# Designing a minibinder against a bacterial DNA alkylation repair protein

How can one small protein cover a surface that mixes greasy side chains with positive charges? This site on a bacterial DNA alkylation repair protein sets tryptophans and small hydrophobic residues among arginines and lysines, so a binder must bury nonpolar surface without stranding charged groups. All structures and binding effects described here are computed, and however reasonable they look, none has been measured.

Target sequence: MRWLRQQISDAAVQRWARRNDLWWRRAALVATTVLNTKSHGGQGDTARTLAIATLLVADSEDMIVKALSWGLRCLAPWDPHAVELFLAQHDENLAARVKREVRNKLETGLKNPPMRT

Starting binder: MVVIETYEDALKYLRKEMKRVKRKIKELEEKSGGEFSRDEELEYEALEDAENILDFVQFLVRKAELGLDGLENINLQELIEELEEKVLKDIE

Predicted starting complex, target first:
């Protein structure tokens, strides 16, 4: 989604992340996540993603928790080490769902790997 | 290629695509009986990605129509073209 980086400022996205309206906060996470589906690779995309993720790491709203899991899972193929460090750094504040789903993605390539028995 | 000239054009397109994606998710859940194989989980994750992006783009279009916070100059045609090419093209 190249158009987002050229039409919407980082400052605007960071303001969205701080709003009381959960839809704006979710939009901030999704806006940075789409950079990882289209970027070919600067440290900048990792930095933008994790800057927003850090602002919302303790947010308990279900829609934010889901978006945070998705954002980190989309970053994981690009920069698995940074995602592992983020999980370790924020272990106490991250929702259990985020940690489980992101670790599953890092370890298996899937959000929810099939159960065997 | 869909031609998008107005905010209403964009929202109509996005609602149609969201219905299509949600139908495919429902079909996958019904087919699997609630327990996904690895291939079904990969398909579900791709549909979930599309759903999340469509929901976000609908949000952007609605807020851009109102001229809100950082969205005053969004190019609707370019936005929908990127969405179709990069996200929706592979979803049957």
């Amino acid at each position: 989604m190249r158009w987002l980086r050229q039409q919407i400022s980082d400052a605007a996205v960071q303001r969205w992340a701080r709003r009381n309206d959960l839809w704006w906060r979710r939009a901030a996470l999704v806006a940075t996540t789409v950079l990882n589906t289209k970027s070919h690779g600067g440290q900048g995309d990792t930095a933008r993603t994790l800057a927003i993720a850090t602002l919302l790491v303790a947010d308990s709203e279900d829609m934010i928790v889901k978006a945070l899991s998705w954002g980190l899972r989309c970053l994981a193929p690009w920069d698995p080490h940074a995602v592992e460090l983020f999980l370790a750094q924020h272990d106490e504040n991250l929702a259990a769902r985020v940690k489980r789903e992101v670790r599953n993605k890092l370890e298996t390539g899937l959000k929810n790997p099939p159960m065997r028995t | 290629m869909v031609v998008i000239e107005t905010y209403e054009d964009a929202l109509k397109y996005l609602r149609k695509e969201m219905k299509r994606v949600k139908r495919k998710i429902k079909e996958l859940e019904e087919k699997s009986g609630g327990e996904f194989s690895r291939d079904e989980e990969l398909e579900y994750e791709a549909l979930e990605d599309a759903e999340n992006i469509l929901d976000f783009v609908q949000f952007l279009v609605r807020k851009a129509e109102l001229g809100l916070d950082g969205l005053e100059n969004i190019n609707l045609q370019e936005l929908i073209e990127e969405l179709e090419e990069k996200v929706l093209k592979d979803i049957e």

The 92-residue binder lays its second helix along the site, from target Leu110 past Trp70 to Trp24. The following loop and third helix reach toward the target's N-terminus. Each round applies several swaps to the parent sequence, the best binder so far.

## Round 1: p.Phe36Tyr/p.Glu41Gln/p.Leu71Ile

Together, these swaps are predicted to strengthen binding. In helix 2, binder Gln41 keeps glutamate's packing against target Leu110 and Asn112 and its hydrogen bond to the latter's backbone. In the binder's loops, position 36 still only grazes target Pro114, and Ile71 gives up target Trp24. Binder Glu48 gains a salt bridge to target Arg73, which may help, but no single swap can be credited. All three enter the parent sequence.

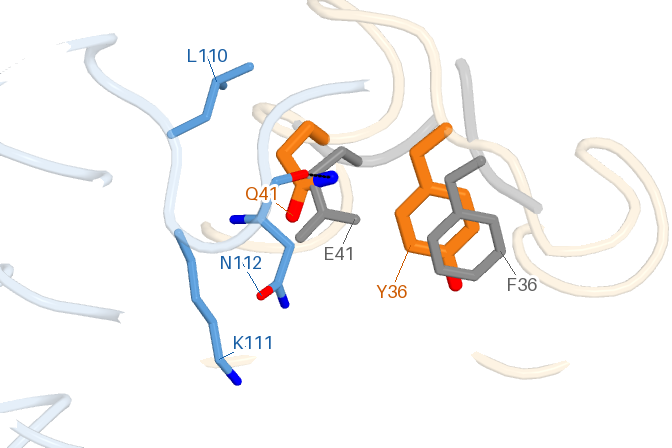
The p.Glu41Gln/p.Phe36Tyr swaps, with old side chains gray, new ones orange, and target Leu110, Lys111 and Asn112 blue. In every panel, a dashed line is a polar contact in that particular model; the text goes by what most predictions agree on, which may be fewer bonds.

## Round 2: p.Glu45Met/p.Asn52Asp/p.Ile71Gln

Predicted affinity decreases sharply, and the variant cannot be placed reliably on the target. In the parent sequence, Glu45 pairs with target Lys105, Asn52 hydrogen-bonds to target Arg26, and Ile71 rests against target Ile8 and Trp16. Disturbing all three regions at once is plausibly too much.

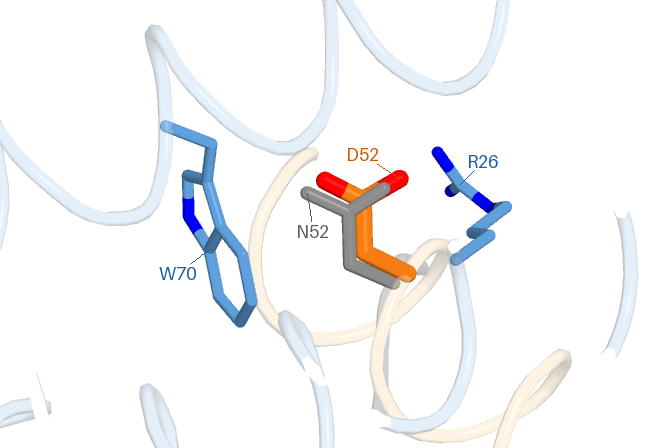
The p.Asn52Asp swap, overlaid on the earlier pose, with target Arg26 and Trp70.

## Round 3: p.Asp69Trp/p.Ile74Trp/p.Glu82Val

The predicted effect is negative. Both loop tryptophans find hydrophobic partners, but binder position 69 loses its salt bridge to target Arg15 and its backbone hydrogen bond to target Trp16. In helix 3, Val82 cannot keep glutamate's hydrogen bond to the target Met1 backbone. The added packing apparently fails to repay these polar losses.

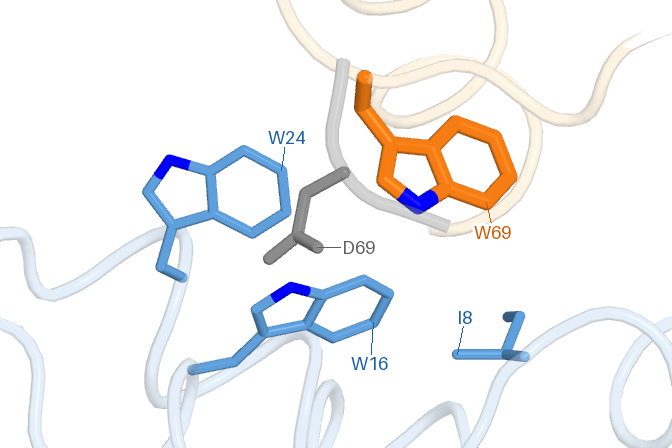
The p.Asp69Trp swap with target Ile8, Trp16 and Trp24, the old binder overlaid on the new pose.

## Round 4: p.Gln41Asp/p.Ile53Ala/p.Ile74Val

This combination is predicted to weaken binding. Binder Asp41 still hydrogen-bonds to the target backbone, and loop position 74 remains marginal. The likelier cost lies in helix 2, where Ala53 is too short to replace isoleucine against target Met1, Val34 and His40.

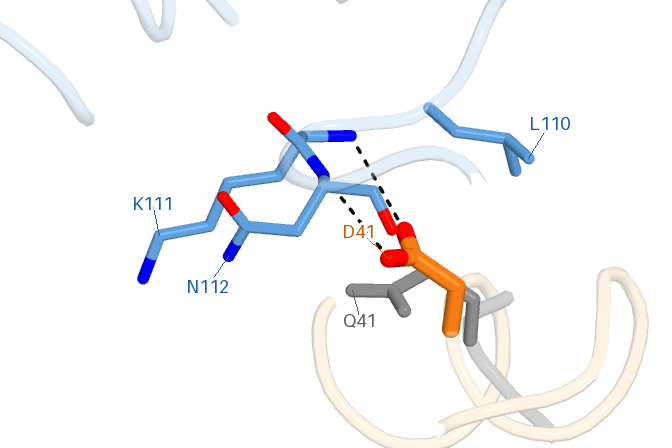
The p.Gln41Asp swap beside target Leu110, Lys111 and Asn112.

## Round 5: p.Phe56Leu/p.Glu82Ser

Predicted affinity increases, and both swaps are carried forward. In helix 2, Leu56 covers target Ala27, Val30 and Ala31 as phenylalanine does, though it no longer reaches target Leu4. In helix 3, Ser82 stays against target Trp3 and hydrogen-bonds to the backbone of target Arg2 instead of Met1. The smaller side chains may let neighbors settle, since binder Ile53 now meets target Trp3 and binder Glu78 meets target Arg2.

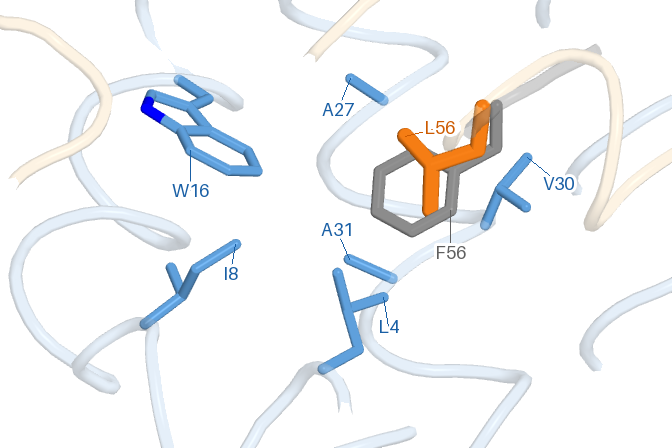
The p.Phe56Leu swap among target Leu4, Ala27, Val30 and Ala31.

## Round 6: p.Val57Ala/p.Glu81Ala/p.Ser82Asp

These swaps are predicted to be highly damaging. Neither alanine holds a steady contact, whereas binder Glu81 lies against target Met1 in the parent sequence. Binder Asp82 loses the hydrogen bond to the target Arg2 backbone, and binder Glu78 loses its salt bridge to that arginine. Unlike serine, charged aspartate cannot donate a side-chain hydrogen bond, which may contribute.

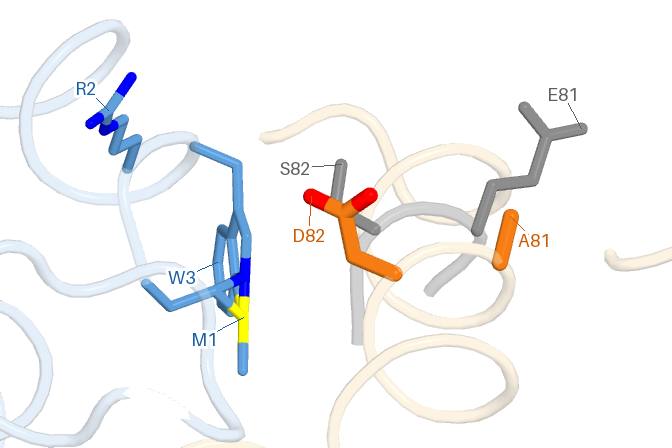
The p.Ser82Asp/p.Glu81Ala swaps near target Met1, Arg2 and Trp3.

## Round 7: p.Asp49Ser/p.Glu78Ala

The pair is predicted to weaken binding. In helix 2, Ser49 preserves aspartate's hydrogen bond and packing with target Trp70. In helix 3, however, Ala78 gives up contact with target Met1 and the salt bridge to target Arg2, making it the more probable cause.

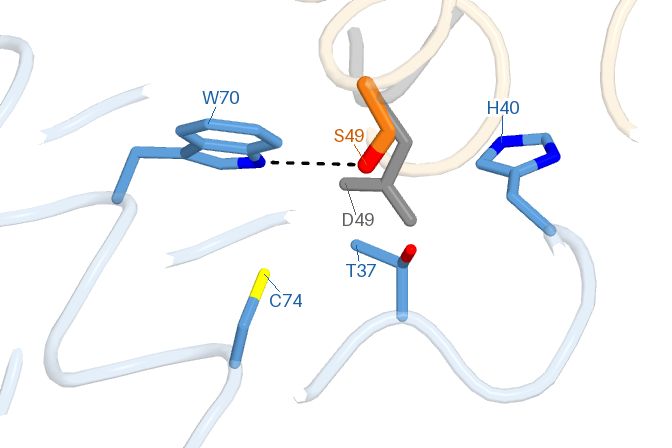
The p.Asp49Ser swap with target Thr37, His40, Trp70 and Cys74.

## Round 8: p.Glu78Arg/p.Leu83Glu/p.Glu85Ala

The predicted effect of these helix 3 swaps is strongly negative. Binder Arg78 leaves target Arg2 for Gln6, as repulsion between like charges would suggest. Binder Glu83 trades leucine's packing against target Trp3 for a hydrogen bond to target His40, while Ala85 loses only a glancing contact. The new polar bonds seem poor substitutes for holding the target's N-terminus.

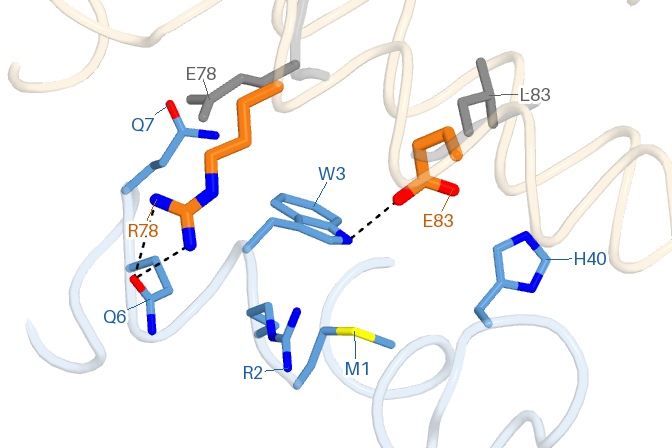
The p.Glu78Arg/p.Leu83Glu swaps with target Arg2, Trp3, Gln6 and His40.

## Round 9: p.Phe59Pro/p.Ile74Asn/p.Leu79Glu

Predicted affinity decreases greatly, and no trustworthy pose emerges. In the parent sequence, Phe59 covers target Trp23, Trp24 and Ala27, Leu79 covers target Trp3 and Leu4, and Ile74 is peripheral. Proline removes an aromatic ring and probably distorts helix 2, while glutamate brings charge to a nonpolar patch.

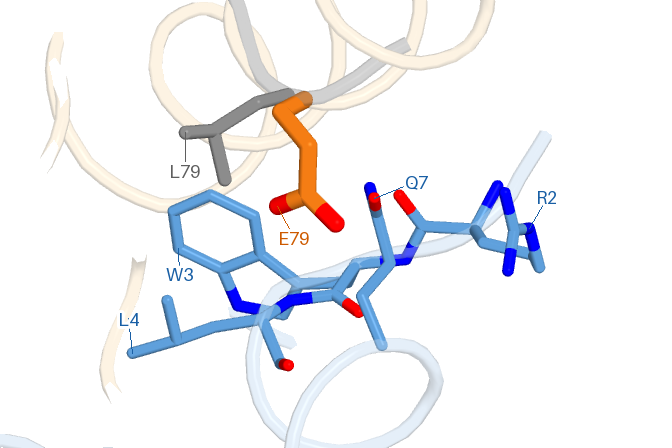
The p.Leu79Glu swap, overlaid on the earlier pose, with target Arg2, Trp3, Leu4 and Gln7.

## Round 10: p.Leu79Val/p.Leu83Met/p.Lys86Ser

This set is predicted to be severely damaging. Along helix 3, Val79 keeps target Trp3 but loses Leu4, and binder Met83 and Ser86 both lose contact with that tryptophan. Binder Ile53 leaves it too, suggesting that the indole ring needs a shared enclosure of long side chains.

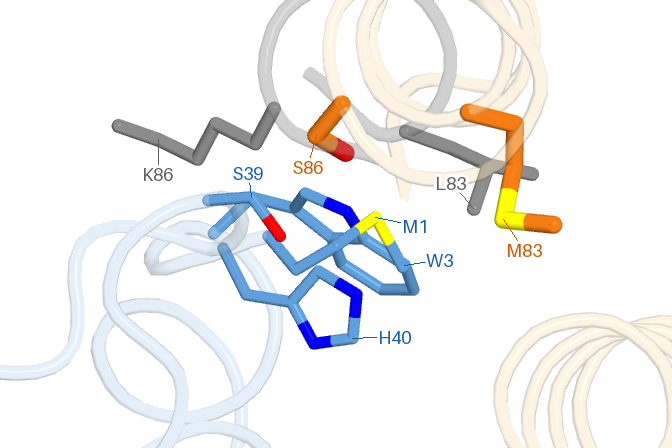
The p.Lys86Ser/p.Leu83Met swaps near target Met1, Trp3, Ser39 and His40.

## Round 11: p.Glu35Lys/p.Leu79Met

Here the predicted effect is negative. Binder loop position 35 makes no lasting target contact with either charge. Binder Met79 retains target Leu4 but loses Trp3, so leucine's branched shape may fit better, although a longer-range charge effect cannot be excluded.

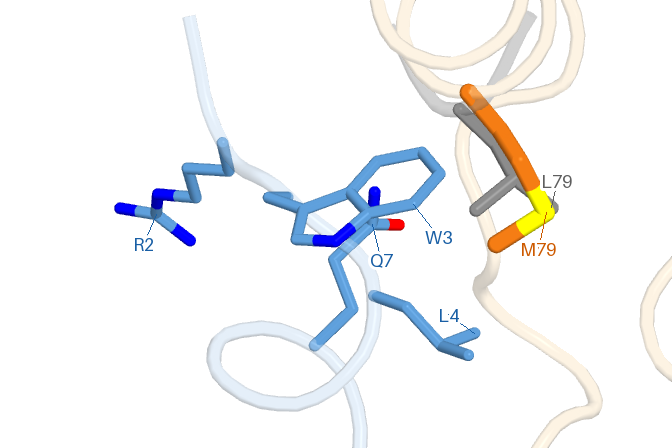
The p.Leu79Met swap beside target Arg2, Trp3, Leu4 and Gln7.

## Round 12: p.Glu78Asp/p.Leu79Ile

These conservative swaps are predicted to be tolerated, with little net change, and the parent sequence stays. The shorter binder Asp78 loses the salt bridge to target Arg2, while binder Ile79 keeps target Trp3 and Leu4 and adds Gln7. Gains and losses may roughly cancel.

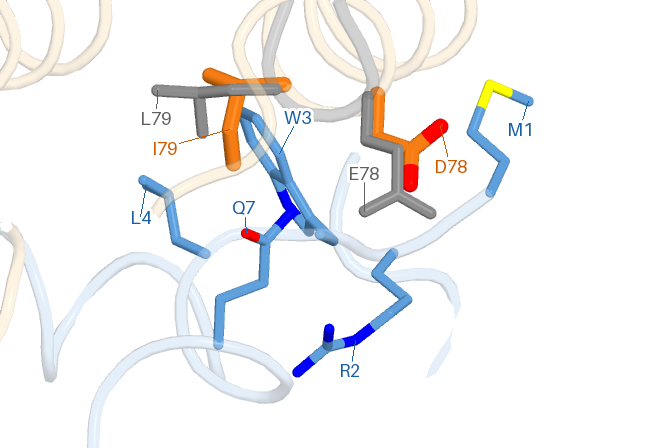
The p.Leu79Ile/p.Glu78Asp swaps with target Met1, Arg2, Trp3, Leu4 and Gln7.

## Round 13: p.Glu45Gln/p.Leu56Trp/p.Gly70Tyr

The trio is predicted to weaken binding greatly. Binder Trp56 reaches more of the target than leucine, and Tyr70 in the binder loop newly meets target Trp16 and Trp24. Yet neutral Gln45 loses the salt bridge to target Lys105 and the hydrogen bond to the target Lys111 backbone. Binder Ile53 and Glu78 also lose N-terminal partners, perhaps displaced by the added bulk.

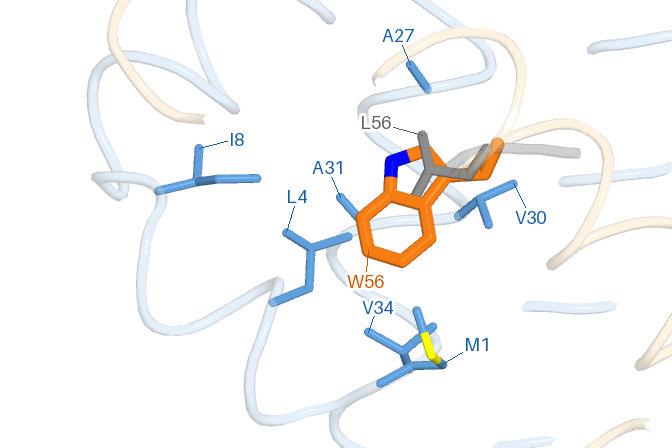
The p.Leu56Trp swap among target Met1, Leu4, Ala27, Val30, Ala31 and Val34.

## Round 14: p.Asp49Ser/p.Leu68Glu/p.Ile71Leu

These swaps are predicted to be advantageous, and all join the parent sequence. Binder Ser49 again preserves the contacts with target Trp70. In the binder loop, Glu68 rests against target Trp24, where leucine has no steady contact, and the restored Leu71 adds target Ile8 to Trp16. Between them, binder Asp69 regains its bonds to target Arg15 and Trp16. Since Ser49 also appears in the unfavorable round 7, the loop is a plausible source of the gain, though no swap is isolated.

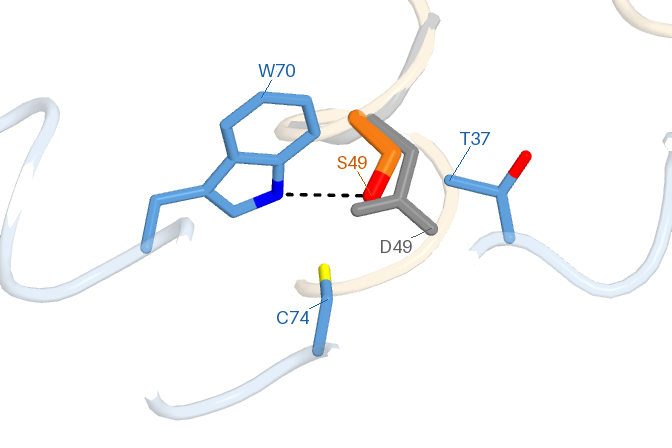
The p.Asp49Ser swap beside target Thr37, Trp70 and Cys74.

## Round 15: p.Asp55Gln/p.Ile74Phe/p.Leu83Arg

A large decrease in predicted affinity follows. In helix 2, Gln55 reduces a salt bridge with target Arg26 to a hydrogen bond. Binder Phe74 moves from target Ile8 to Gln7, and binder Arg83 abandons target Trp3. Both charge pairing and hydrophobic packing appear to suffer.

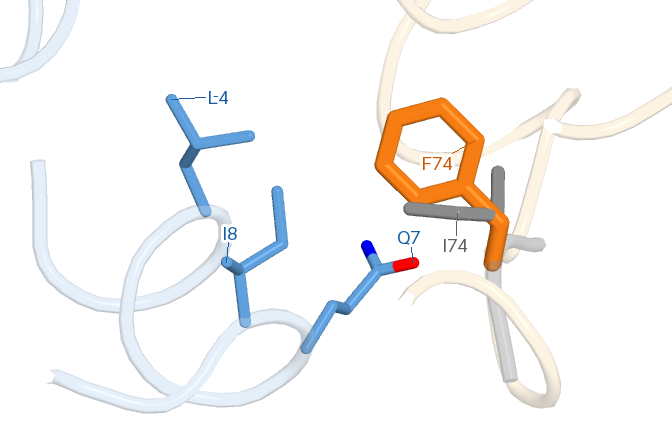
The p.Ile74Phe swap near target Leu4, Gln7 and Ile8.

## Round 16: p.Tyr44Met/p.Leu56Val/p.Glu78Asn

This combination is predicted to be damaging. In helix 2, Met44 loses only a faint contact with target Lys111, while Val56 no longer reaches target Ala31. Binder Asn78 cannot form the salt bridge to target Arg2. Lost reach, lost charge or both could be responsible.

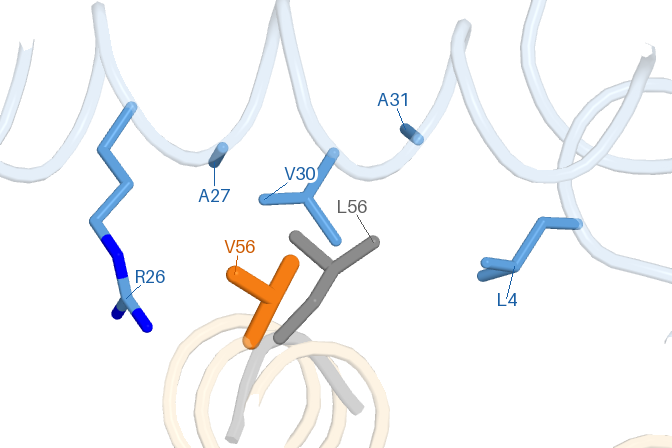
The p.Leu56Val swap with target Ala27, Val30 and Ala31.

## Round 17: p.Glu45Ala/p.Gly70Val/p.Glu81Lys

Predicted affinity decreases. Binder Ala45 releases target Lys105 and Lys111, and binder Lys81 releases target Met1. Binder Val70 presses against target Trp16 and Trp24, but the pose shifts and the loop's Asp69 loses its salt bridge to target Arg15. Extra loop packing again seems insufficient to offset lost acidic contacts.

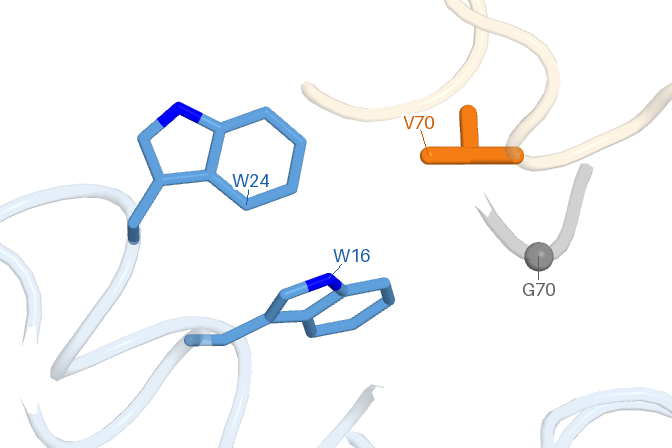
The p.Gly70Val swap with target Trp16 and Trp24, the old binder overlaid on the new pose.

## The final design and what the target wants

The best design comes from round 14, and its predicted binding is far better than that of the starting binder, with a confidently modelled interface. It carries p.Phe36Tyr/p.Glu41Gln/p.Asp49Ser/p.Phe56Leu/p.Leu68Glu/p.Glu82Ser, position 71 having returned to leucine.

Final binder: MVVIETYEDALKYLRKEMKRVKRKIKELEEKSGGEYSRDEQLEYEALESAENILDLVQFLVRKAELGEDGLENINLQELIESLEEKVLKDIE

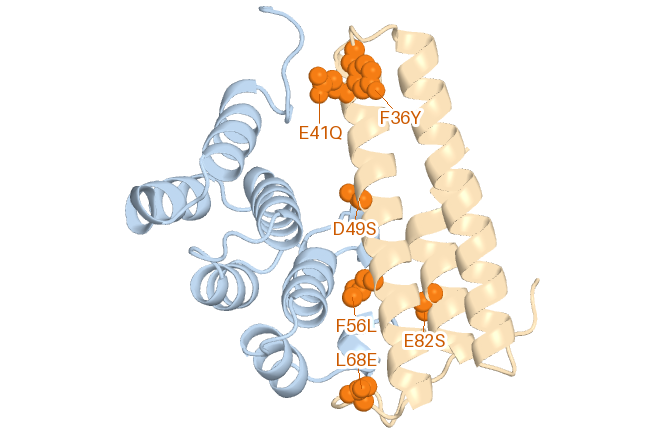
The final complex, with the target pale blue, the binder pale orange, and side chains that differ from the start as orange spheres.

Because swaps always come in groups, individual preferences remain inferences. Along helix 2, the predictions favor acids facing the target's bases: binder Glu45 with target Lys105, Glu48 with target Arg73 and Lys111, and Asp55 with target Arg26. They also favor hydrophobic Ile53, medium-sized Leu56 and aromatic Phe59 in the binder, with a small polar residue at position 49 against target Trp70.

In the binder loop, the predictions favor Asp69 beside target Arg15 and Leu71 against target Ile8 and Trp16. In helix 3, they favor enclosing target Trp3 with leucine or isoleucine at 79, Leu83 and Lys86, while binder Glu78 and Ser82 engage target Arg2.

The predictions generally disfavor removing paired acids, placing charges at binder positions 79 or 83, putting proline in helix 2, and adding bulk at the expense of existing polar bonds.